User: The target is a DUF1492 domain-containing protein from Streptococcus: MKGQTFDSMPKSQSNDNRTEEMNIKAIDRIAELYQEIEKEYKEQEELVRAIEELEEPIENIVMRLLYIDGLPWSQIQRRLNCSNATIQRARDKAISHLSKIFDNNGSK

The starting design is a 68-residue minibinder: MIDLLRRILRNVEELLELAEAVPEVLSPRLRRMVRRTEEIYSKTAELLENFERNDRRAREERRGGRGR

Backbone model:
Amino acid sequence: MKGQTFDSMPKSQSNDNRTEEMNIKAIDRIAELYQEIEKEYKEQEELVRAIEELEEPIENIVMRLLYIDGLPWSQIQRRLNCSNATIQRARDKAISHLSKIFDNNGSK
Amino acid sequence: MIDLLRRILRNVEELLELAEAVPEVLSPRLRRMVRRTEEIYSKTAELLENFERNDRRAREERRGGRGR
Repeated sequence: MKGQTFDSMPKSQSNDNRTEEMNIKAIDRIAELYQEIEKEYKEQEELVRAIEELEEPIENIVMRLLYIDGLPWSQIQRRLNCSNATIQRARDKAISHLSKIFDNNGSK
Repeated sequence: MIDLLRRILRNVEELLELAEAVPEVLSPRLRRMVRRTEEIYSKTAELLENFERNDRRAREERRGGRGR
């Protein structure tokens, strides 16, 4: 072979090896998945950044402690010296604000 | 949000399964994609666990855990 077989050229009889075709199909599917994963992960990063940039102080700290740091509700109540109901209200308001940001296209 | 994170993990799992079926000698680019994908899996799984745990607490306060 003159070294042209693997250049992703249009298929020809010499490029129609069964093993090579199977490898190309697998590599193509992996590339498709990778592109989708990077797109979706970028959306995840935008979500985390939106949480970190919430303007309301109580929304910002509650969301970061709940979801970024993953702290138990009781520990958050102690740190902020506020009731469970206050934490829930701040969370719900934060989710509402974030939803408005992401409803347009699933991300910022 | 949880839907996005679950989609990421599902796609990551499929990619990693395909990568195991392909010999590791295929290309350095493929190996970098796999390593990047594993990094994404770790970060996304951690975030999903936080969301599920704390979202479950909110549901439990509303109805308890008997919604099924």

Where does it sit?

Advisor: Its two helices lie along a target helix carrying nonpolar Ile30, Leu33 and Ile37 among polar Arg29, Glu38, Glu40 and Gln44. The second binder helix continues toward target Leu66, Tyr67 and Gly70. All structures and outcomes here are computed predictions, not measurements.

User: In the first round, is binding gained or reduced with valine in place of Leu26?

Advisor: Neither; predicted binding is about unchanged, so the starting design remains the baseline. Neither side chain makes lasting contact with the target from this binder loop.

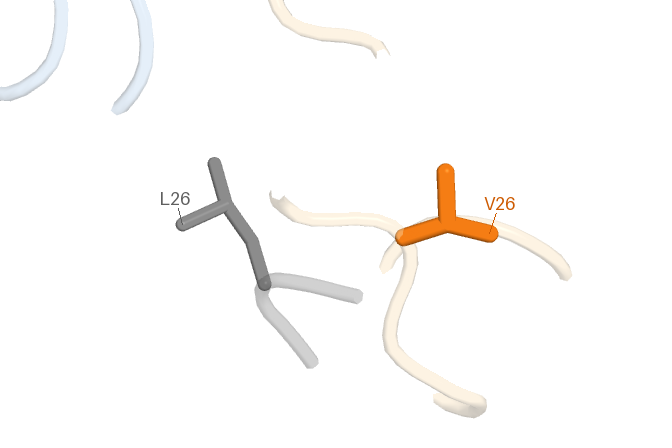
Valine in place of Leu26, with the old binder overlaid on the new pose; old side chains are gray, new ones orange and target residues blue, though none is near enough here. Dashes in these pictures mark polar contacts in a single prediction; the text goes by what most predictions agree on, which may be fewer bonds.

User: Does binding improve with aspartate in place of Leu18 and methionine in place of Asn54?

Advisor: No, predicted binding declines sharply, and both are dropped. Binder Leu18 rests against target Arg29 and Ile30, while Asn54 hydrogen-bonds to the backbone of target Leu66. The edited binder cannot be placed reliably. Either charge on a nonpolar patch or a lost hydrogen bond could be responsible.

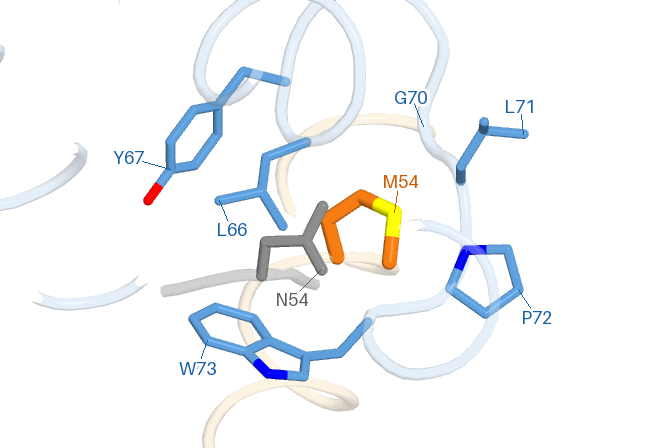
Methionine in place of Asn54, near target Leu66, Tyr67 and Trp73.

User: Would isoleucine in place of Ala19 and aspartate in place of Asn50 compromise the hold?

Advisor: Yes, the predicted hold weakens, so the baseline stays. Ile19 meets target Ile30 more fully than alanine does. Asn50's hydrogen bond to the backbone of target Tyr67 gives way to an Asp50 bond to that tyrosine and contact with target Ile95. The binder shifts, and its Thr44 loses a hydrogen bond to target Gln44. Neither edit can be blamed alone.

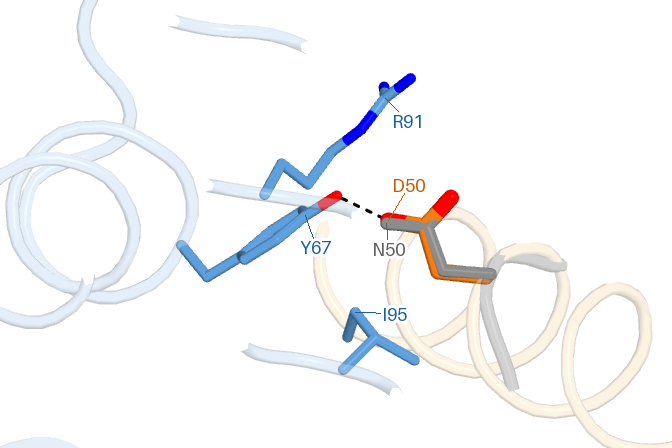
Aspartate in place of Asn50, overlaid on the new pose, with target Tyr67, Arg91 and Ile95.

User: Is binding gained or reduced with alanine in place of Leu47?

Advisor: Reduced, in the prediction, so leucine stays. From the second helix it leans on target Gln44, which alanine fails to reach. Binder Thr44 also loses its bond to that glutamine, suggesting that leucine's bulk supports the neighboring contacts.

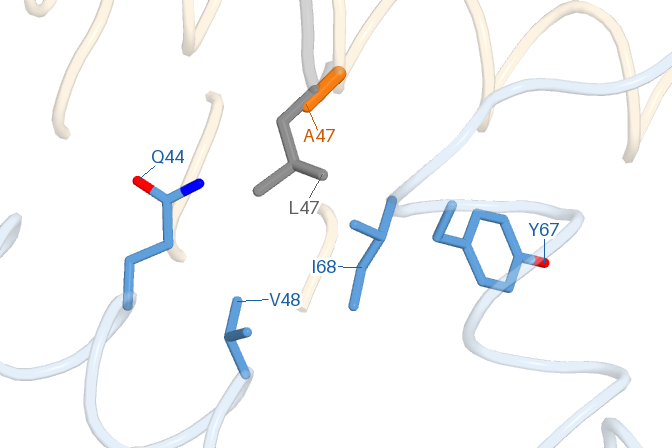
Alanine in place of Leu47, near target Gln44, Val48, Tyr67 and Ile68.

User: Does phenylalanine in place of Leu26 improve on the baseline?

Advisor: No, predicted binding is on a par, and leucine remains. The ring adds contact with target Ile27, but as valine is also neutral, this loop position seems to matter little.

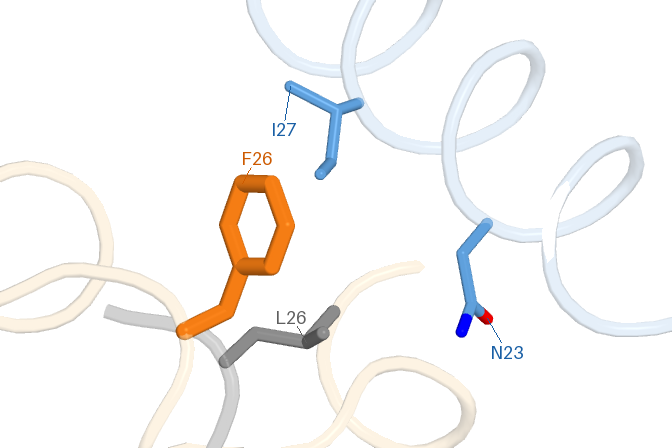
Phenylalanine in place of Leu26, beside target Asn23 and Ile27.

User: Would aspartate in place of Asn54 compromise the hold?

Advisor: Unlikely; the hold is predicted to tighten, and this becomes the baseline. Aspartate gives up the backbone bond to target Leu66 but hydrogen-bonds to target Tyr67 and forms a salt bridge with target Arg91. Pairing opposite charges plausibly explains the gain.

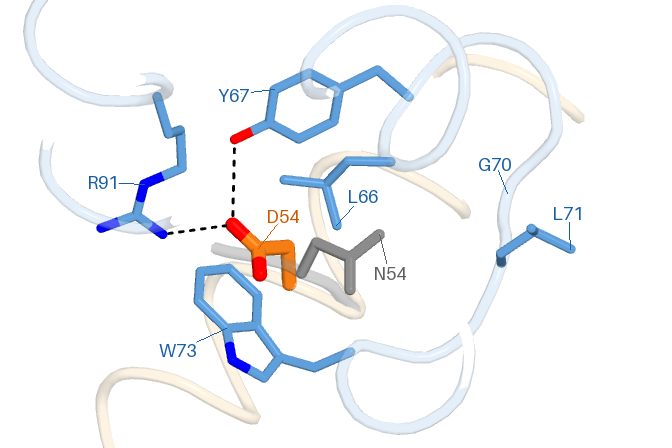
Aspartate in place of Asn54, with target Leu66, Tyr67 and Arg91.

User: Is binding gained or reduced with glutamate in place of Leu30?

Advisor: Gained, as modelled, so Glu30 joins Asp54 in the baseline. Leucine only grazes target Ile30, and glutamate only grazes target Ile27. The contacts don't explain this improvement.

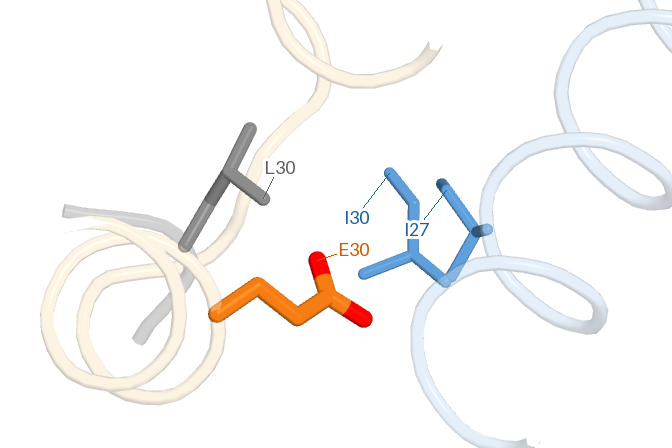
Glutamate in place of binder Leu30, near target Ile27 and Ile30.

User: Does binding improve with histidine in place of Asn11 and alanine in place of Arg57?

Advisor: No, predicted binding declines, and neither is kept. Histidine preserves asparagine's contacts with target Leu33, Ile37 and Glu40. Arg57 lies against target Trp73, which alanine scarcely reaches. That loss may outweigh removing a positive charge near target Arg91 and gaining a bond from binder Asp54 to the tryptophan.

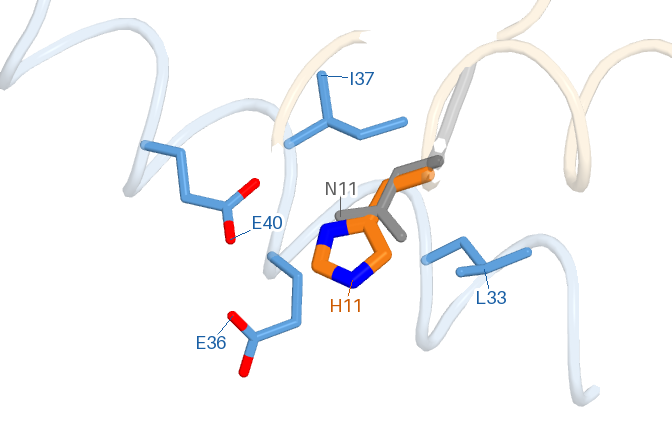
Histidine in place of Asn11, among target Leu33, Glu36, Ile37 and Glu40.

User: Would phenylalanine in place of Leu4 and leucine in place of Arg36 compromise the hold?

Advisor: Yes, severely in the prediction, so both are discarded. Leu4 nestles against target Glu40, Glu43 and Gln44, while Arg36 touches target Tyr34 and pairs with Glu38. No dependable arrangement emerges afterward; crowding by the ring and the missing salt bridge are both possible causes.

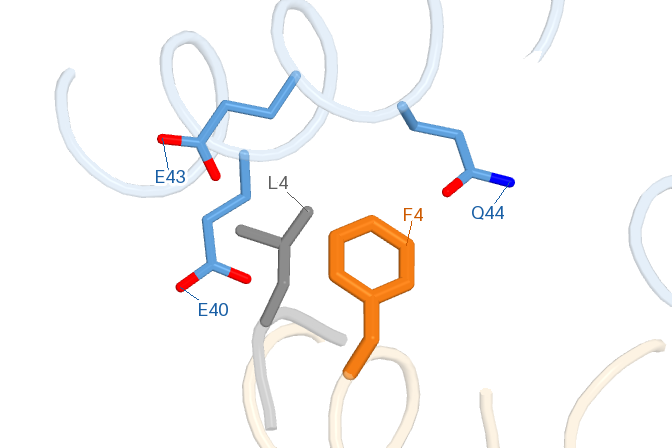
Phenylalanine in place of Leu4, near target Glu40, Glu43 and Gln44.

User: Is binding gained or reduced with just histidine in place of Asn11?

Advisor: Neither; computed binding is about the same, and Asn11 stays. Both residues touch target Leu33 and Ile37 and hydrogen-bond to Glu40. This points to losing binder Arg57 as the cause of the earlier pair's decline.

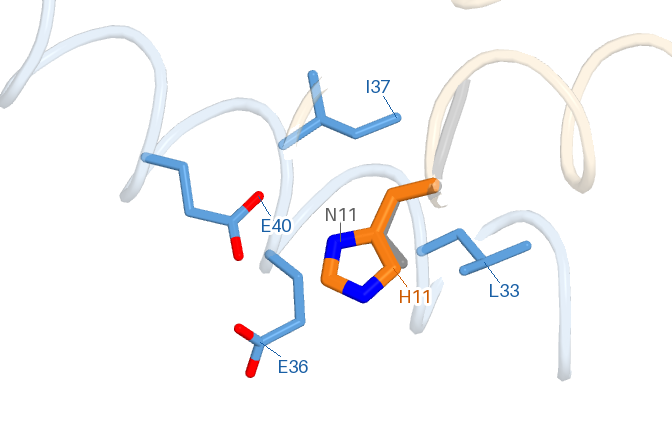
Histidine in place of Asn11, with target Leu33, Ile37 and Glu40.

User: Does lysine in place of Leu5 improve on the baseline?

Advisor: No, predicted binding falls steeply, so leucine stays. Lysine keeps this first-helix position's contact with target Gln44 and adds a hydrogen bond, but binder Thr44 loses both its bond and its contact there. The new partner may displace a more useful one.

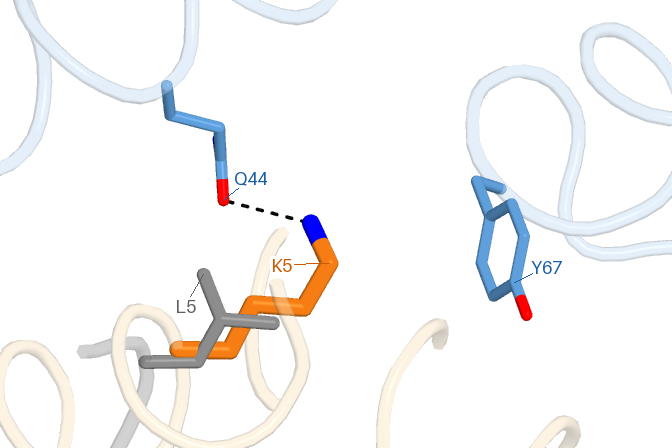
Lysine in place of Leu5, beside target Gln44 and Tyr67.

User: Would glutamine in place of Asn50 and serine in place of Asp54 loosen the hold?

Advisor: Yes, the modelled hold is far weaker, and neither carries forward. Gln50 loses the backbone bond to target Tyr67. Ser54 bonds to target Leu66's backbone but lacks the Arg91 salt bridge, and binder Arg53 loses its bond to target Gly70. Either edit could unsettle this polar network.

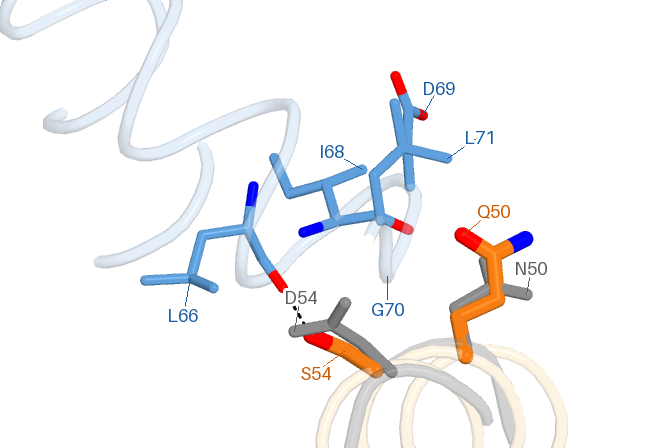
Glutamine in place of Asn50 and serine in place of Asp54, overlaid on the new pose, near target Leu66, Ile68 and Gly70.

User: Is binding gained or reduced with histidine in place of Asn50 and glutamine in place of Asp54?

Advisor: Greatly reduced, by prediction; the baseline stands. His50 merely brushes target Gly70, and Gln54 makes a backbone hydrogen bond with target Trp73. Both bonds to target Tyr67 and the salt bridge disappear, as does Thr44's bond to target Gln44. This round cannot separate the edits.

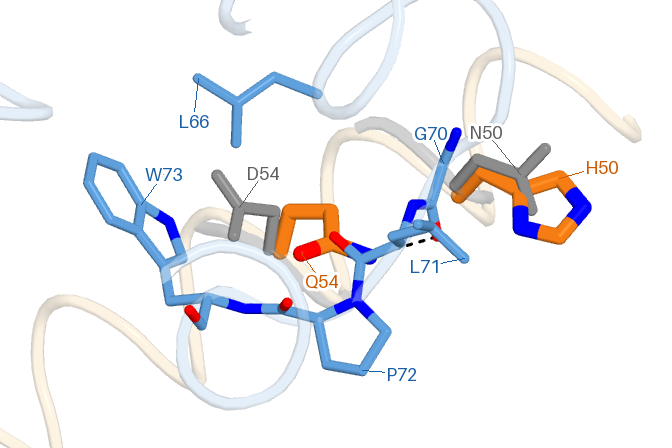
Histidine in place of Asn50 and glutamine in place of Asp54, overlaid on the new pose, near target Leu66, Gly70 and Trp73.

User: Does tyrosine in place of Ile8 improve binding?

Advisor: No, predicted binding is much worse, so isoleucine stays. Tyrosine extends this first-helix contact from target Glu40 to Ile37 and Tyr41. However, binder Arg36 loses target Tyr34 and Glu38, and binder Ile40 loses target Ile37. The larger ring may wedge the second helix away.

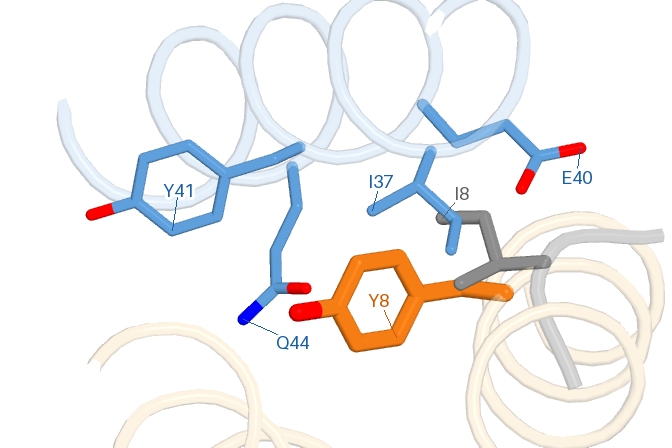
Tyrosine in place of Ile8, among target Ile37, Glu40, Tyr41 and Gln44.

User: Would isoleucine in place of Val25 compromise the hold?

Advisor: Unlikely; the expected hold stays about the same, and the baseline is kept. Both side chains reach target Asn23 and Ile27 from the loop, so the extra carbon appears to add little.

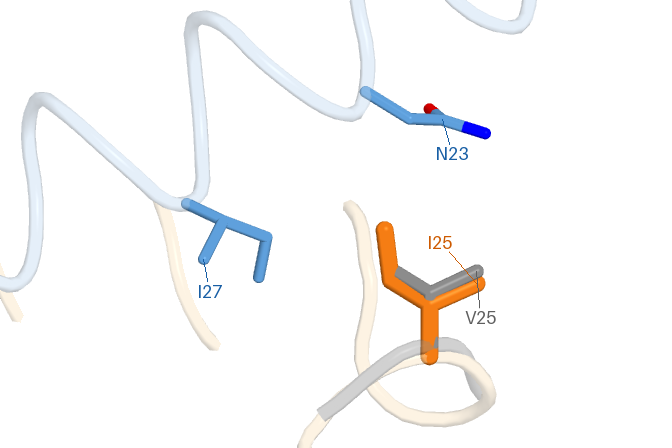
Isoleucine in place of Val25, beside target Asn23 and Ile27.

User: Is binding gained or reduced with arginine in place of Met33?

Advisor: Sharply reduced in the prediction, so methionine remains. Both lie against target Tyr34, but binder Arg36 now loses that tyrosine and its salt bridge to target Glu38. Two arginines a helical turn apart may repel each other.

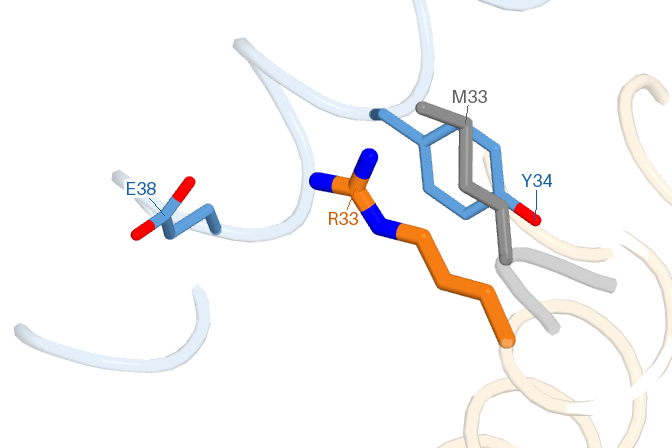
Arginine in place of Met33, with target Tyr34 and Glu38.

User: Does binding improve with alanine in place of Val25 and glutamine in place of Asp54?

Advisor: Yes, predicted binding improves, and both enter the baseline. Ala25 keeps target Asn23 but loses Ile27. Gln54 hydrogen-bonds to target Trp73 and the backbones of Leu66 and Leu71, as its amide can both donate and accept. Binder Asp55 takes over the links to target Tyr67 and Arg91. This richer network may explain the gain, though neither edit is tested alone.

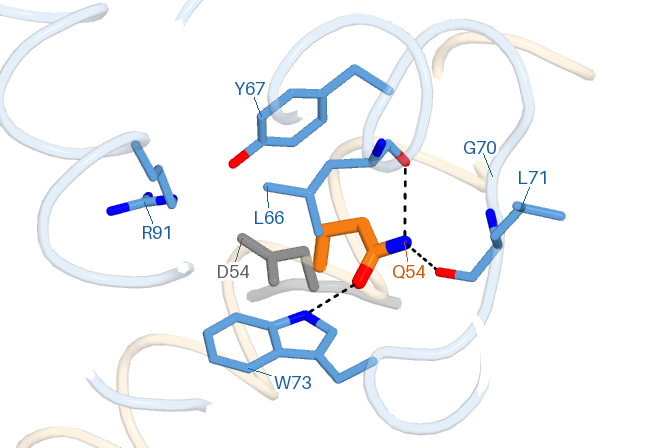
Glutamine in place of Asp54, with target Leu66, Tyr67, Leu71, Trp73 and Arg91.

User: Would histidine in place of Asn50 compromise this baseline's hold?

Advisor: Yes, the predicted loss is large, so Asn50 stays. Histidine loses the backbone bond to target Tyr67 and only skims Asp69, while binder Thr44 again parts from target Gln44. The ring probably fits poorly, which could also explain its earlier result alongside Gln54.

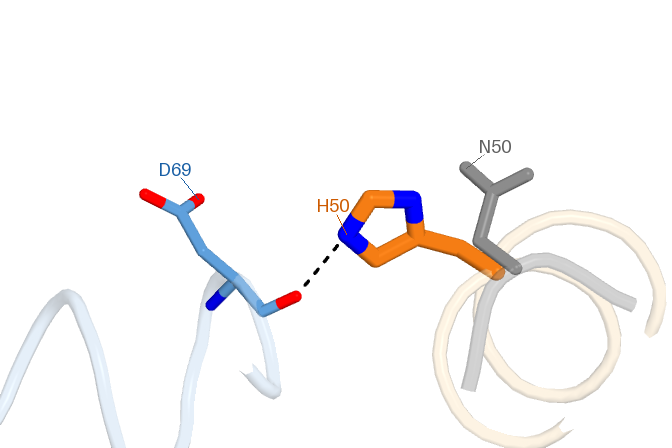
Histidine in place of Asn50, overlaid on the new pose, near target Asp69.

User: Is binding gained or reduced with histidine in place of Asn11 and leucine in place of Glu61?

Advisor: Neither; modelled binding is about level, and neither is adopted. Histidine again preserves asparagine's contacts. Leu61 keeps glutamate's contact with target Trp73 and gives up Asn84, at no apparent cost.

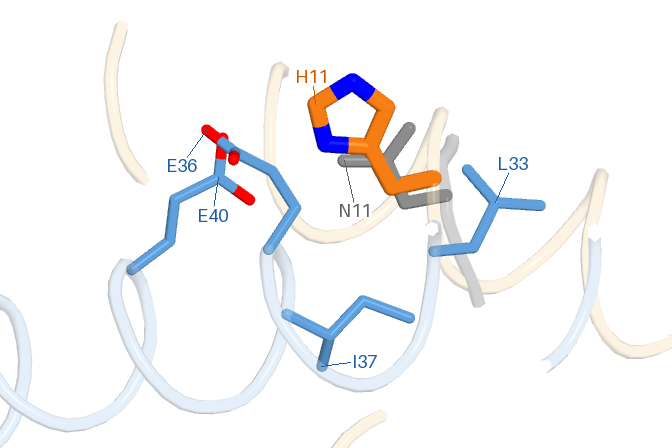
Histidine in place of Asn11, beside target Leu33, Ile37 and Glu40.

User: Which design is best overall?

Advisor: The one carrying Ala25, Glu30 and Gln54, predicted to bind far better than the start: MIDLLRRILRNVEELLELAEAVPEALSPRERRMVRRTEEIYSKTAELLENFERQDRRAREERRGGRGR

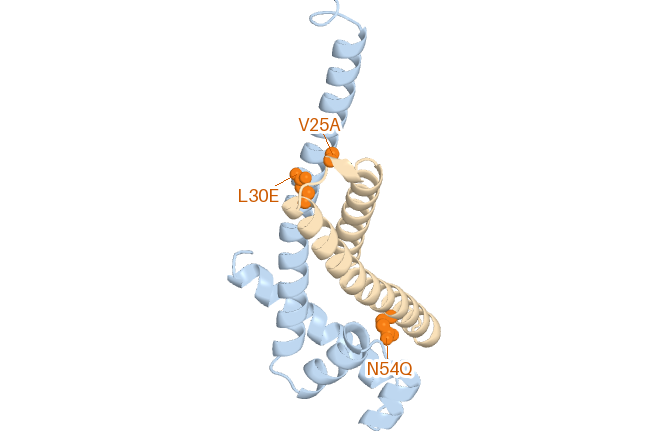
The final complex, with the target pale blue, the binder pale orange and side chains that differ from the start as orange spheres.

User: What does this target want from a binder?

Advisor: Along the target helix, the predictions favor medium-sized nonpolar side chains at binder Leu5, Ile8, Met33 and Leu47, alongside the contacts made by Leu4, Leu15 and Leu18. They also favor preserving Arg36's salt bridge to target Glu38 and Thr44's hydrogen bond to target Gln44.

Around the target loop, they favor compact asparagine at binder position 50, a hydrogen-bonding glutamine or aspartate at 54, an aspartate at 54 or 55 facing target Arg91, and long Arg57 against target Trp73. Binder Glu30 is favored for unclear reasons, while positions 11, 25 and 26 tolerate the replacements tried.

In the binder, the predictions argue against positive charge at 5 or 33, a bulky ring at 8, shrinking 47 and replacing Asn50. An added contact seems to help little when it costs neighboring residues their key partners.